Redesigning a minibinder against a Halomonas exonuclease domain

The target is an exonuclease domain-containing protein from an unclassified Halomonas.

Target sequence: MKGIRPRQRITQTDWAGYLARRADHAQDDMLARFFQARLPAPDTPIADVPMVALDMETTGLDERRHAIVSIGLVHFTLARIPLATRRYWVVKPPRPLEESSVAYHHITHSEVDHAPDLDLILETLLDELAGRLVVVHFRNIERPFLDAAVKARRGEGVLFPMIDTMSLE

Starting minibinder: MVEEVEKMAEEFSEKKETMSDEELEKELEKLSRLVSKIRNGGGGSPTDVVFVDLLAVAFVAAVDLIKSEREKR

Computed backbone of the complex, before any changes:
Amino acid sequence: MKGIRPRQRITQTDWAGYLARRADHAQDDMLARFFQARLPAPDTPIADVPMVALDMETTGLDERRHAIVSIGLVHFTLARIPLATRRYWVVKPPRPLEESSVAYHHITHSEVDHAPDLDLILETLLDELAGRLVVVHFRNIERPFLDAAVKARRGEGVLFPMIDTMSLE
Amino acid sequence: MVEEVEKMAEEFSEKKETMSDEELEKELEKLSRLVSKIRNGGGGSPTDVVFVDLLAVAFVAAVDLIKSEREKR
Repeated sequence: MKGIRPRQRITQTDWAGYLARRADHAQDDMLARFFQARLPAPDTPIADVPMVALDMETTGLDERRHAIVSIGLVHFTLARIPLATRRYWVVKPPRPLEESSVAYHHITHSEVDHAPDLDLILETLLDELAGRLVVVHFRNIERPFLDAAVKARRGEGVLFPMIDTMSLE
Repeated sequence: MVEEVEKMAEEFSEKKETMSDEELEKELEKLSRLVSKIRNGGGGSPTDVVFVDLLAVAFVAAVDLIKSEREKR
């Protein structure tokens, strides 16, 4: 057997190219602005890289079946974490919560049922992520859920660079 | 409670360059205990709990990235 291995994979290592292409083709102004944001240059000292910690509560682990119920974020660099940048939202899922669902980290079912739809806060959320490395801790669910939720509301999704603290990318 | 985590963040920022990998891990252990105390204490607002969790994500990321940069040398 010949040793040639056509192992060409579609990788996201060229995030600048991906974002530029999406900026050129986005139909939604919010998404166009998100994709136009410049990521740090590859040689940026790690201490100067702008980051955003992102955490979500969801109704489950499958972005095709489950939905976001809360989102929190804070901007940081390795040098500092300016607390004034923190944001937090409770959002209403597309379908009512089932009565057997467990409460979500100090969020009642009533608060979720009366919260605004994600679409209401989506522009602000994406503006807070734009141009930064998104950092998550465990289960790297934030990107798949956000991609699905944006696609459902705007007709096109969103991908972005992400650091998972359990597995550095 | 948030003020304690903020103080840890400031102290970490001042000392991280001189901390050994073992010292960095000890700081993570201190943070983990503080986060657990806040979550289990039941007295924080929902936003305080979410904020503490976000600070923990930021701390873990900072430690991991510092250690990763040290391994490249």

All structures and effects on binding described here are computed, not measured.

Round 1 substitutes Leu54→Ile in the binder's third helix. Our model suggests that this leaves recognition of the target about the same. The leucine lies against the target's strands at Ala53, Leu54, Asp55, Gly72 and Leu73. Isoleucine gives up Ala53 and Leu54 and reaches Val74, apparently an even trade. The starting design remains the parent, the best design so far.

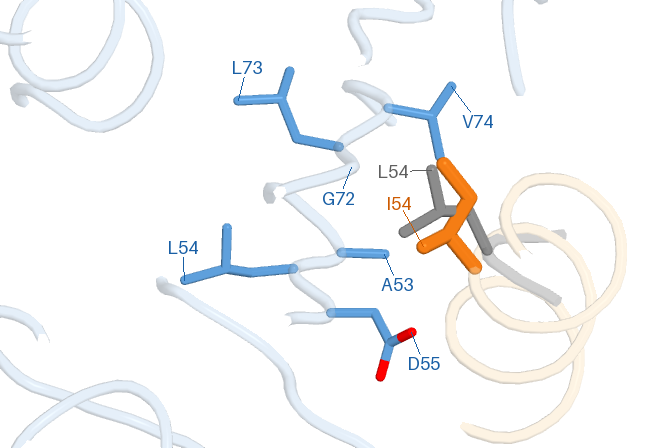
Leu54→Ile near target Ala53, Gly72, Leu73 and Val74, with the old side chain gray, the new one orange and target residues blue. Dashes in these pictures mark polar contacts in a single prediction; only those that persist from model to model count as bonds in the text.

Round 2 tries Asp64→Met, under which the interface is predicted to become neither stronger nor weaker. The aspartate rests on target Leu168, while methionine only grazes Thr165. A greasy side chain seems to offer little if it finds nothing to settle against, and the parent is unchanged.

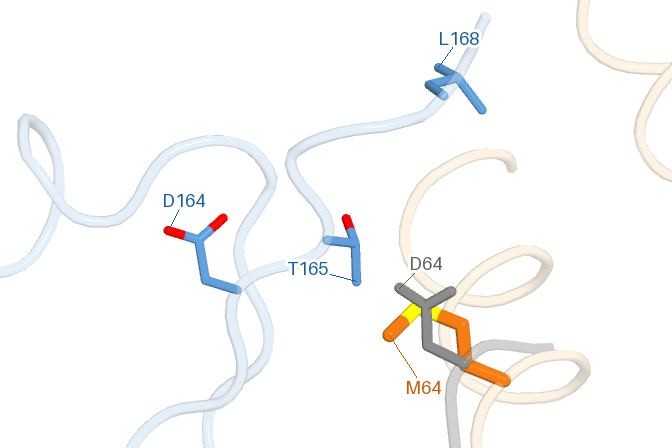
Asp64→Met with target Asp164, Thr165 and Leu168.

Round 3 combines Val57→Ile + Asp64→Asn. Relative to the parent, the pair makes the predicted interaction stronger. Isoleucine keeps valine's contacts with target Ala53, Val135 and Val136 and extends to His137, so its extra carbon may fill spare room. Asparagine stays against Leu168 while shedding a negative charge. Either could be responsible, and both pass into the new parent.

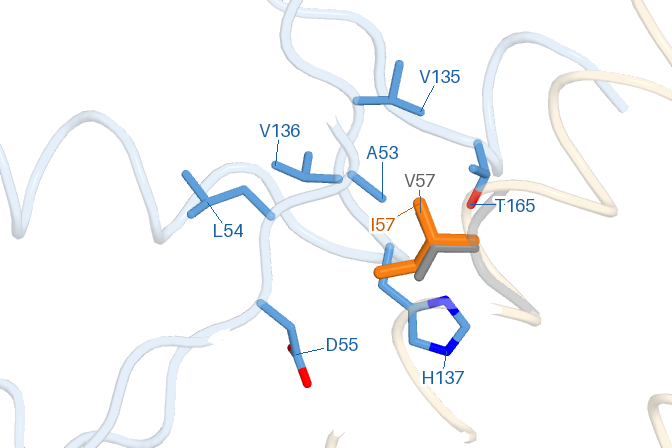
Val57→Ile among target Ala53, Val135, Val136 and His137.

Round 4 brings Glu69→Pro, which presumably makes the binder inferior to the parent. The glutamate leans on target Ile46, and proline has no lasting contact with the target. Proline also lacks the backbone hydrogen a helix needs, so it may disturb the end of the third helix. Binder Pro46 gains a contact with target Ile107, but the variant is dropped.

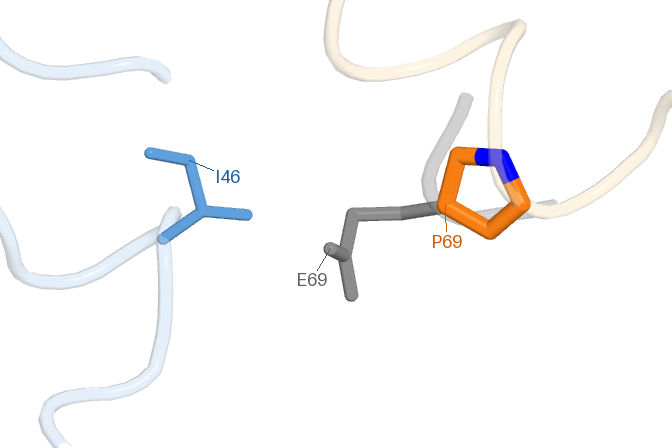
Glu69→Pro beside target Ile46.

Round 5 returns to Leu54→Ile, now alongside Ile57 and Asn64. For binding to the target, it is predicted to be beneficial. Isoleucine sits on target Gly72, Leu73 and Val74, leaving Ala53, Leu54 and Asp55. Elsewhere, binder Glu10 meets target Leu83, Pro46 meets Ile107 and Ile66 meets Leu78, suggesting that the whole binder seats a little differently. The same substitution was neutral in round 1, so its value seems to depend on its neighbors. Ile54 joins the parent.

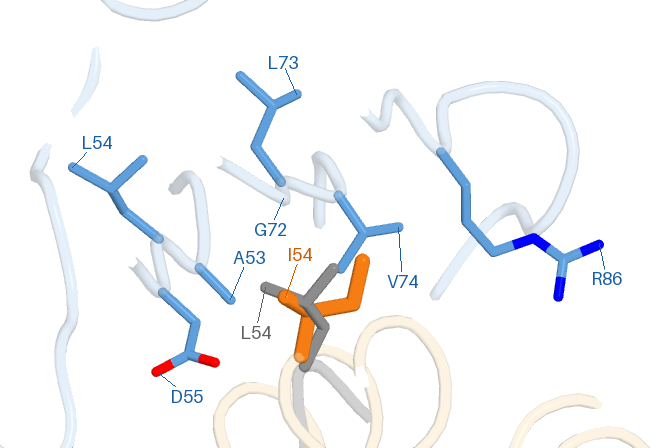
Leu54→Ile with target Gly72, Leu73, Val74 and Arg86.

Round 6 pairs Ser13→Asn + Phe51→Asn. Our model suggests that together they enhance recognition of the target. In the first helix, Asn13 preserves serine's contact with target Arg80 and its hydrogen bond to the Ile81 backbone, and also nestles against Ile81. Position 51 gives up an aromatic ring lying on target Arg86 and Tyr88 for a side chain that just brushes Arg86.

Meanwhile, binder Ile54 reaches target Arg86, Phe12 reaches Leu78 and Asp53 comes up against Asp55. Removing the ring may let the helices settle closer, though the two effects cannot be separated. Both asparagines are carried forward.

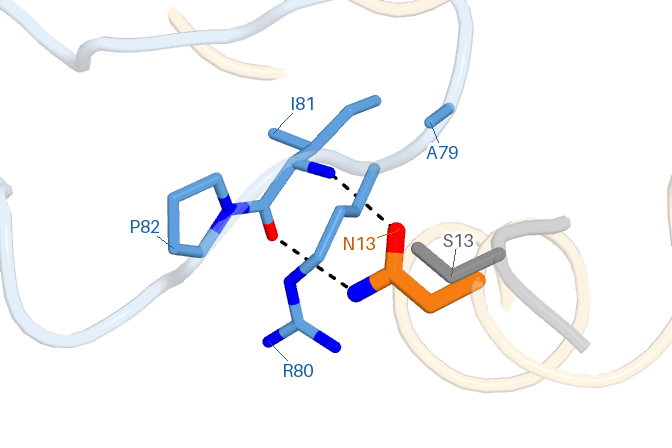
Ser13→Asn along target Ala79, Arg80, Ile81 and Pro82.

Round 7 tests Glu6→Tyr + Ala58→Met. Under this pair, the interface is expected to become much weaker. Glu6 touches target Leu83 and forms a salt bridge with Arg86, whereas uncharged tyrosine only skims Arg86. Met58 faces the same target Phe76 and Ile81 as alanine, with far more bulk to accommodate. Binder Asn13 loses its hydrogen bond and Phe12 leaves Leu78, although Lys16 gains a hydrogen bond to the Leu78 backbone. The lost charge, crowding or both could be to blame, and the parent stays.

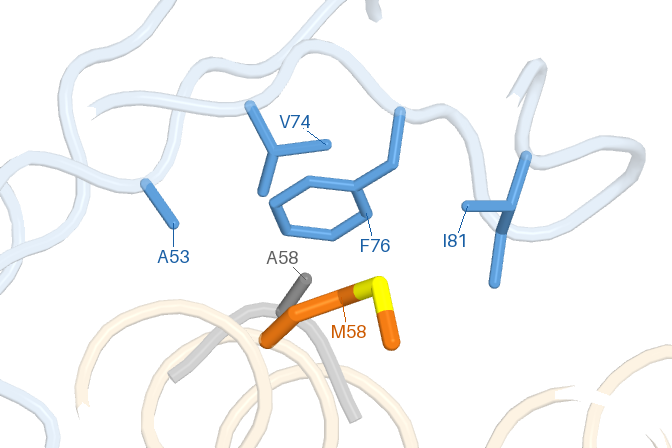
Ala58→Met facing target Ala53, Val74, Phe76 and Ile81.

Round 8 makes Phe12→Asn + Ile54→Leu. Relative to the parent, these make the predicted interaction far weaker, and the binder can no longer be placed on the target with confidence. In the parent, Phe12 covers target Leu78 and Ile81, a hydrophobic patch poorly suited to a small polar amide. Leucine worked at position 54 in earlier designs, which casts suspicion on losing Phe12, but that substitution is not tested alone. Neither is kept.

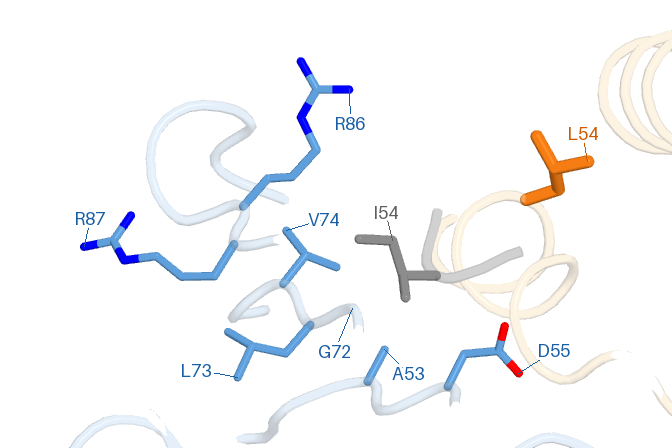
Ile54→Leu, with the variant laid onto the parent's pose, near target Gly72, Leu73, Val74 and Arg86.

Round 9 introduces Ala61→Asn + Glu69→Met, which presumably leave the binder far inferior to the parent. Ala61 sits against target Phe76. Asparagine makes only glancing contact with Phe76, Leu78, Val135 and Thr165, a mostly nonpolar setting that probably cannot satisfy its amide. Met69 lets go of target Ile46, as proline did. Binder Asn51 gains a hydrogen bond to Arg86, but Phe12 and Lys16 come off Leu78 and Ala62 comes off Phe76. The pair is discarded with the blame unassigned.

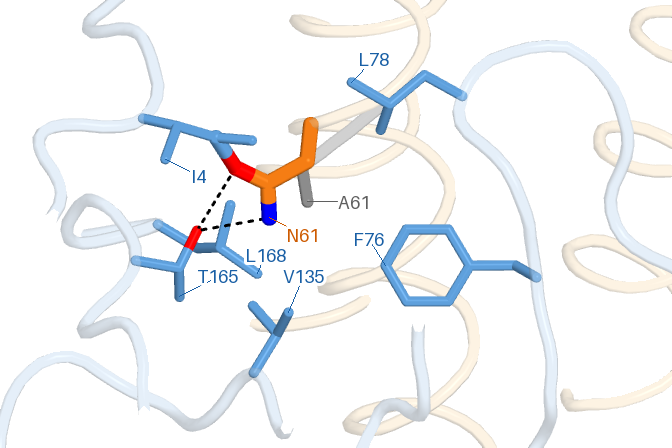
Ala61→Asn among target Phe76, Leu78, Val135 and Thr165.

Round 10 substitutes Thr47→Lys, which is predicted to be beneficial for binding. Both side chains lie against target Tyr88, so the contacts do not explain the gain. Lysine's long chain and positive tip can suit an aromatic ring, and it favors helices more than threonine does, but these are only possibilities. Lys47 enters the parent.

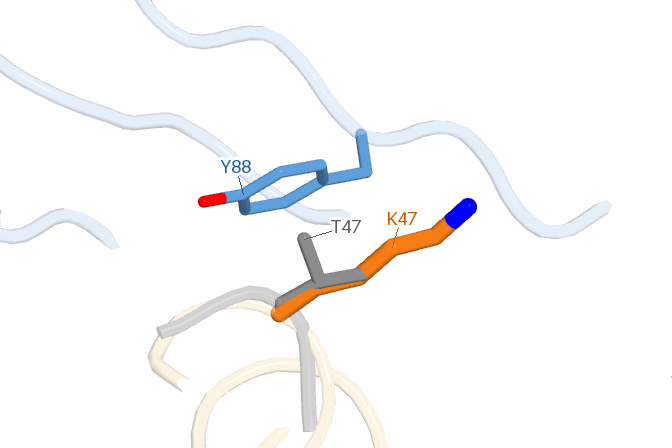
Thr47→Lys beside target Tyr88.

Round 11 tries Leu65→Glu. Our model suggests that it hinders recognition of the target. Leucine fits into a hydrophobic cluster of target Ile46, Met51, Leu78 and Leu168. Glutamate retains only Ile46 and Leu78, and probably pays a price for bringing a charge among them. Other contacts shuffle, with binder Phe12 and Ile66 both leaving Leu78. The parent keeps its leucine.

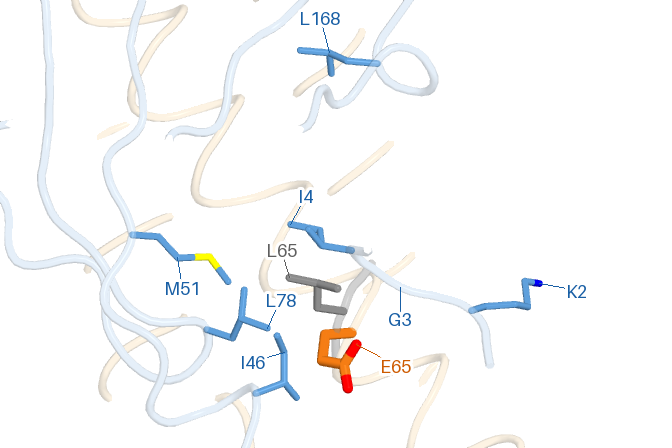
Leu65→Glu with target Ile46, Met51, Leu78 and Leu168.

Round 12 makes Ile54→Trp, under which the interface is predicted to become much weaker. Isoleucine fits against target Gly72, Leu73, Val74 and Arg86, while the tryptophan variant has no reliable bound arrangement at all. Since both leucine and isoleucine have been accommodated here, the likely problem is the size of the double ring. Ile54 stays.

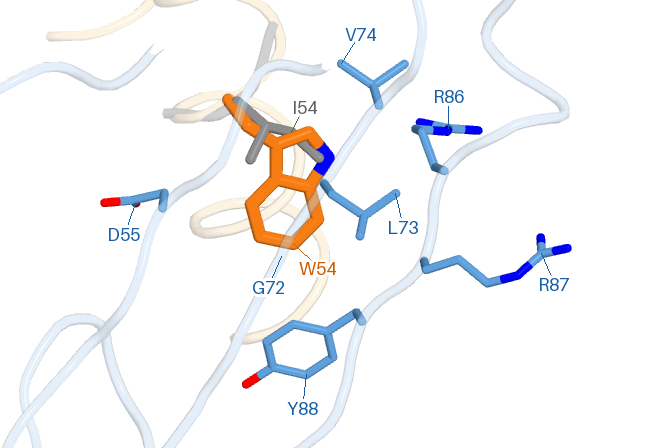
Ile54→Trp near target Gly72, Leu73, Val74 and Arg86.

Round 13 combines Ala58→Gly + Phe59→Gln. Relative to the parent, they make the modelled interaction weaker. Without alanine's methyl group, position 58 has only faint contact with target Ala53, Phe76 and Ile81, and glycine tends to loosen a helix. Gln59 still meets Ile81, but offers a polar group where there was an aromatic ring. Binder Phe12 also slips off Leu78. Either substitution could cost hydrophobic packing, and neither is retained.

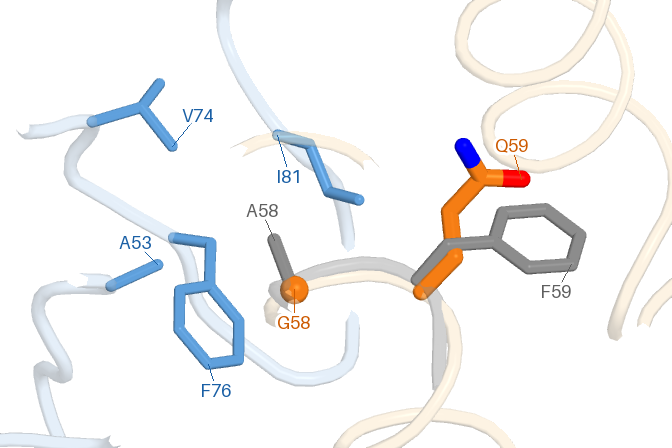
Ala58→Gly + Phe59→Gln with target Ala53, Val74, Phe76 and Ile81.

Round 14 pairs Glu10→Gln + Ser32→Lys, presumably leaving the binder on par with the parent. Glutamine touches target Leu83 just as glutamate does. In the second helix, Ser32 has no stable contact, while lysine forms a salt bridge with target Glu169. Another appears between binder Arg39 and target Glu57. Such bridges may add little because charged groups are already well served by water. The parent stands.

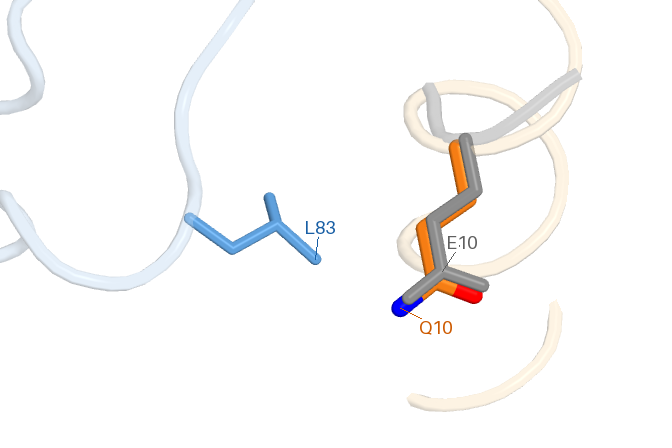
Glu10→Gln beside target Leu83.

Round 15 tests Asn13→Met, which is predicted to be harmful for binding. Methionine keeps the contacts with target Arg80 and Ile81 and adds Leu78, but its side chain cannot donate the hydrogen bond to the Ile81 backbone that serine and asparagine both provide. Binder Phe12 also loses Leu78 and Ile81, and Glu6 loses its packing against Arg86. A new hydrogen bond from binder Lys16 to the Leu78 backbone apparently fails to compensate. Asn13 remains.

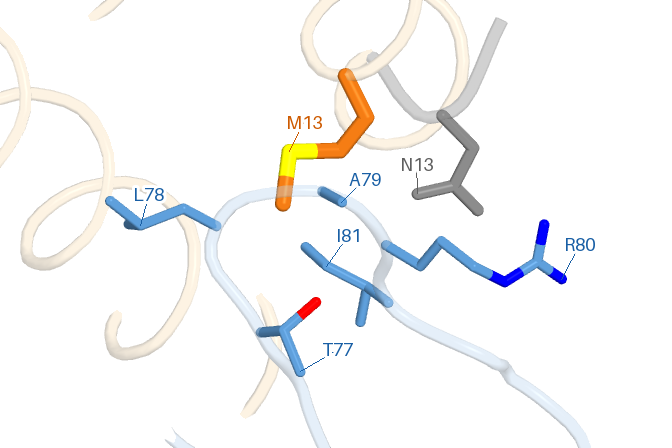
Asn13→Met along target Leu78, Ala79, Arg80 and Ile81.

Round 16 substitutes Val50→Thr. Our model suggests that it makes no real difference to recognition of the target. The two side chains have nearly the same shape and both rest on target Tyr88, so this spot seems to tolerate a hydroxyl in place of a methyl. The parent keeps valine.

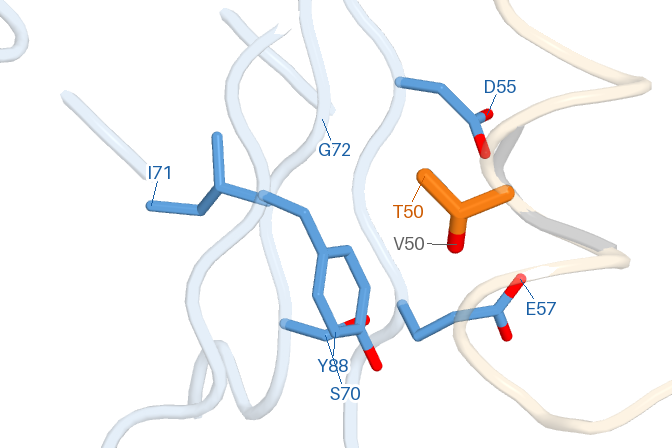
Val50→Thr near target Ser70, Gly72 and Tyr88.

The best design overall is the one from round 10, carrying Ser13→Asn + Thr47→Lys + Phe51→Asn + Leu54→Ile + Val57→Ile + Asp64→Asn. It is predicted to bind far better than the starting design, and its interface is modelled with confidence.

Final minibinder: MVEEVEKMAEEFNEKKETMSDEELEKELEKLSRLVSKIRNGGGGSPKDVVNVDILAIAFVAAVNLIKSEREKR

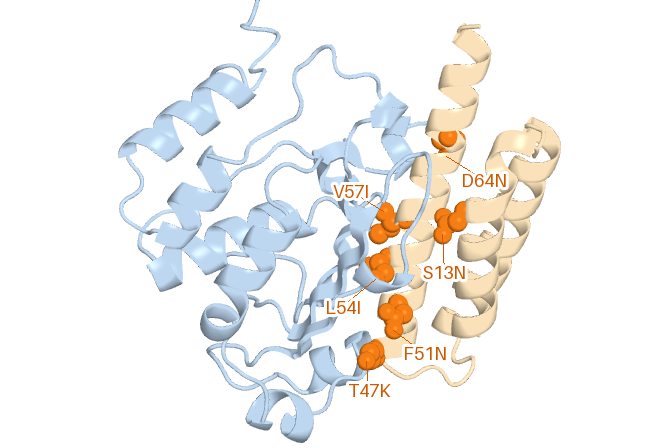
The final complex, with the target pale blue, the binder pale orange and the side chains that differ from the start as orange spheres.

For this target, the predictions favor a binder whose third helix presents well-fitted hydrophobic side chains. Isoleucine suits position 54, over target Gly72 to Val74, and accompanies a gain at 57, by Ala53 and Val135 to His137. The favored design has small alanines at 58 and 61 against target Phe76, and leucine at 65 in the cluster of Ile46, Met51, Leu78 and Leu168. Toward the helix ends, lysine is preferred at 47 beside target Tyr88, and glutamate at 69 holds on to Ile46.

Around the target's Leu78 to Ile81 loop, the predictions favor a hydrogen bond donor at binder position 13 for the Ile81 backbone. Phe12 and Phe59 supply hydrophobic cover there, and Glu6 pairs with target Arg86, though the evidence for these three and for both alanines comes from paired substitutions. Binder positions 10, 32, 50 and 64 look more forgiving, and 51 does not appear to need a ring.

The clearest things to avoid, on these predictions, are tryptophan at 54, a negative charge at 65, proline at 69 and giving up the hydrogen bond at 13 for methionine. Changing the size or polarity of the alanines at 58 and 61 also looks risky.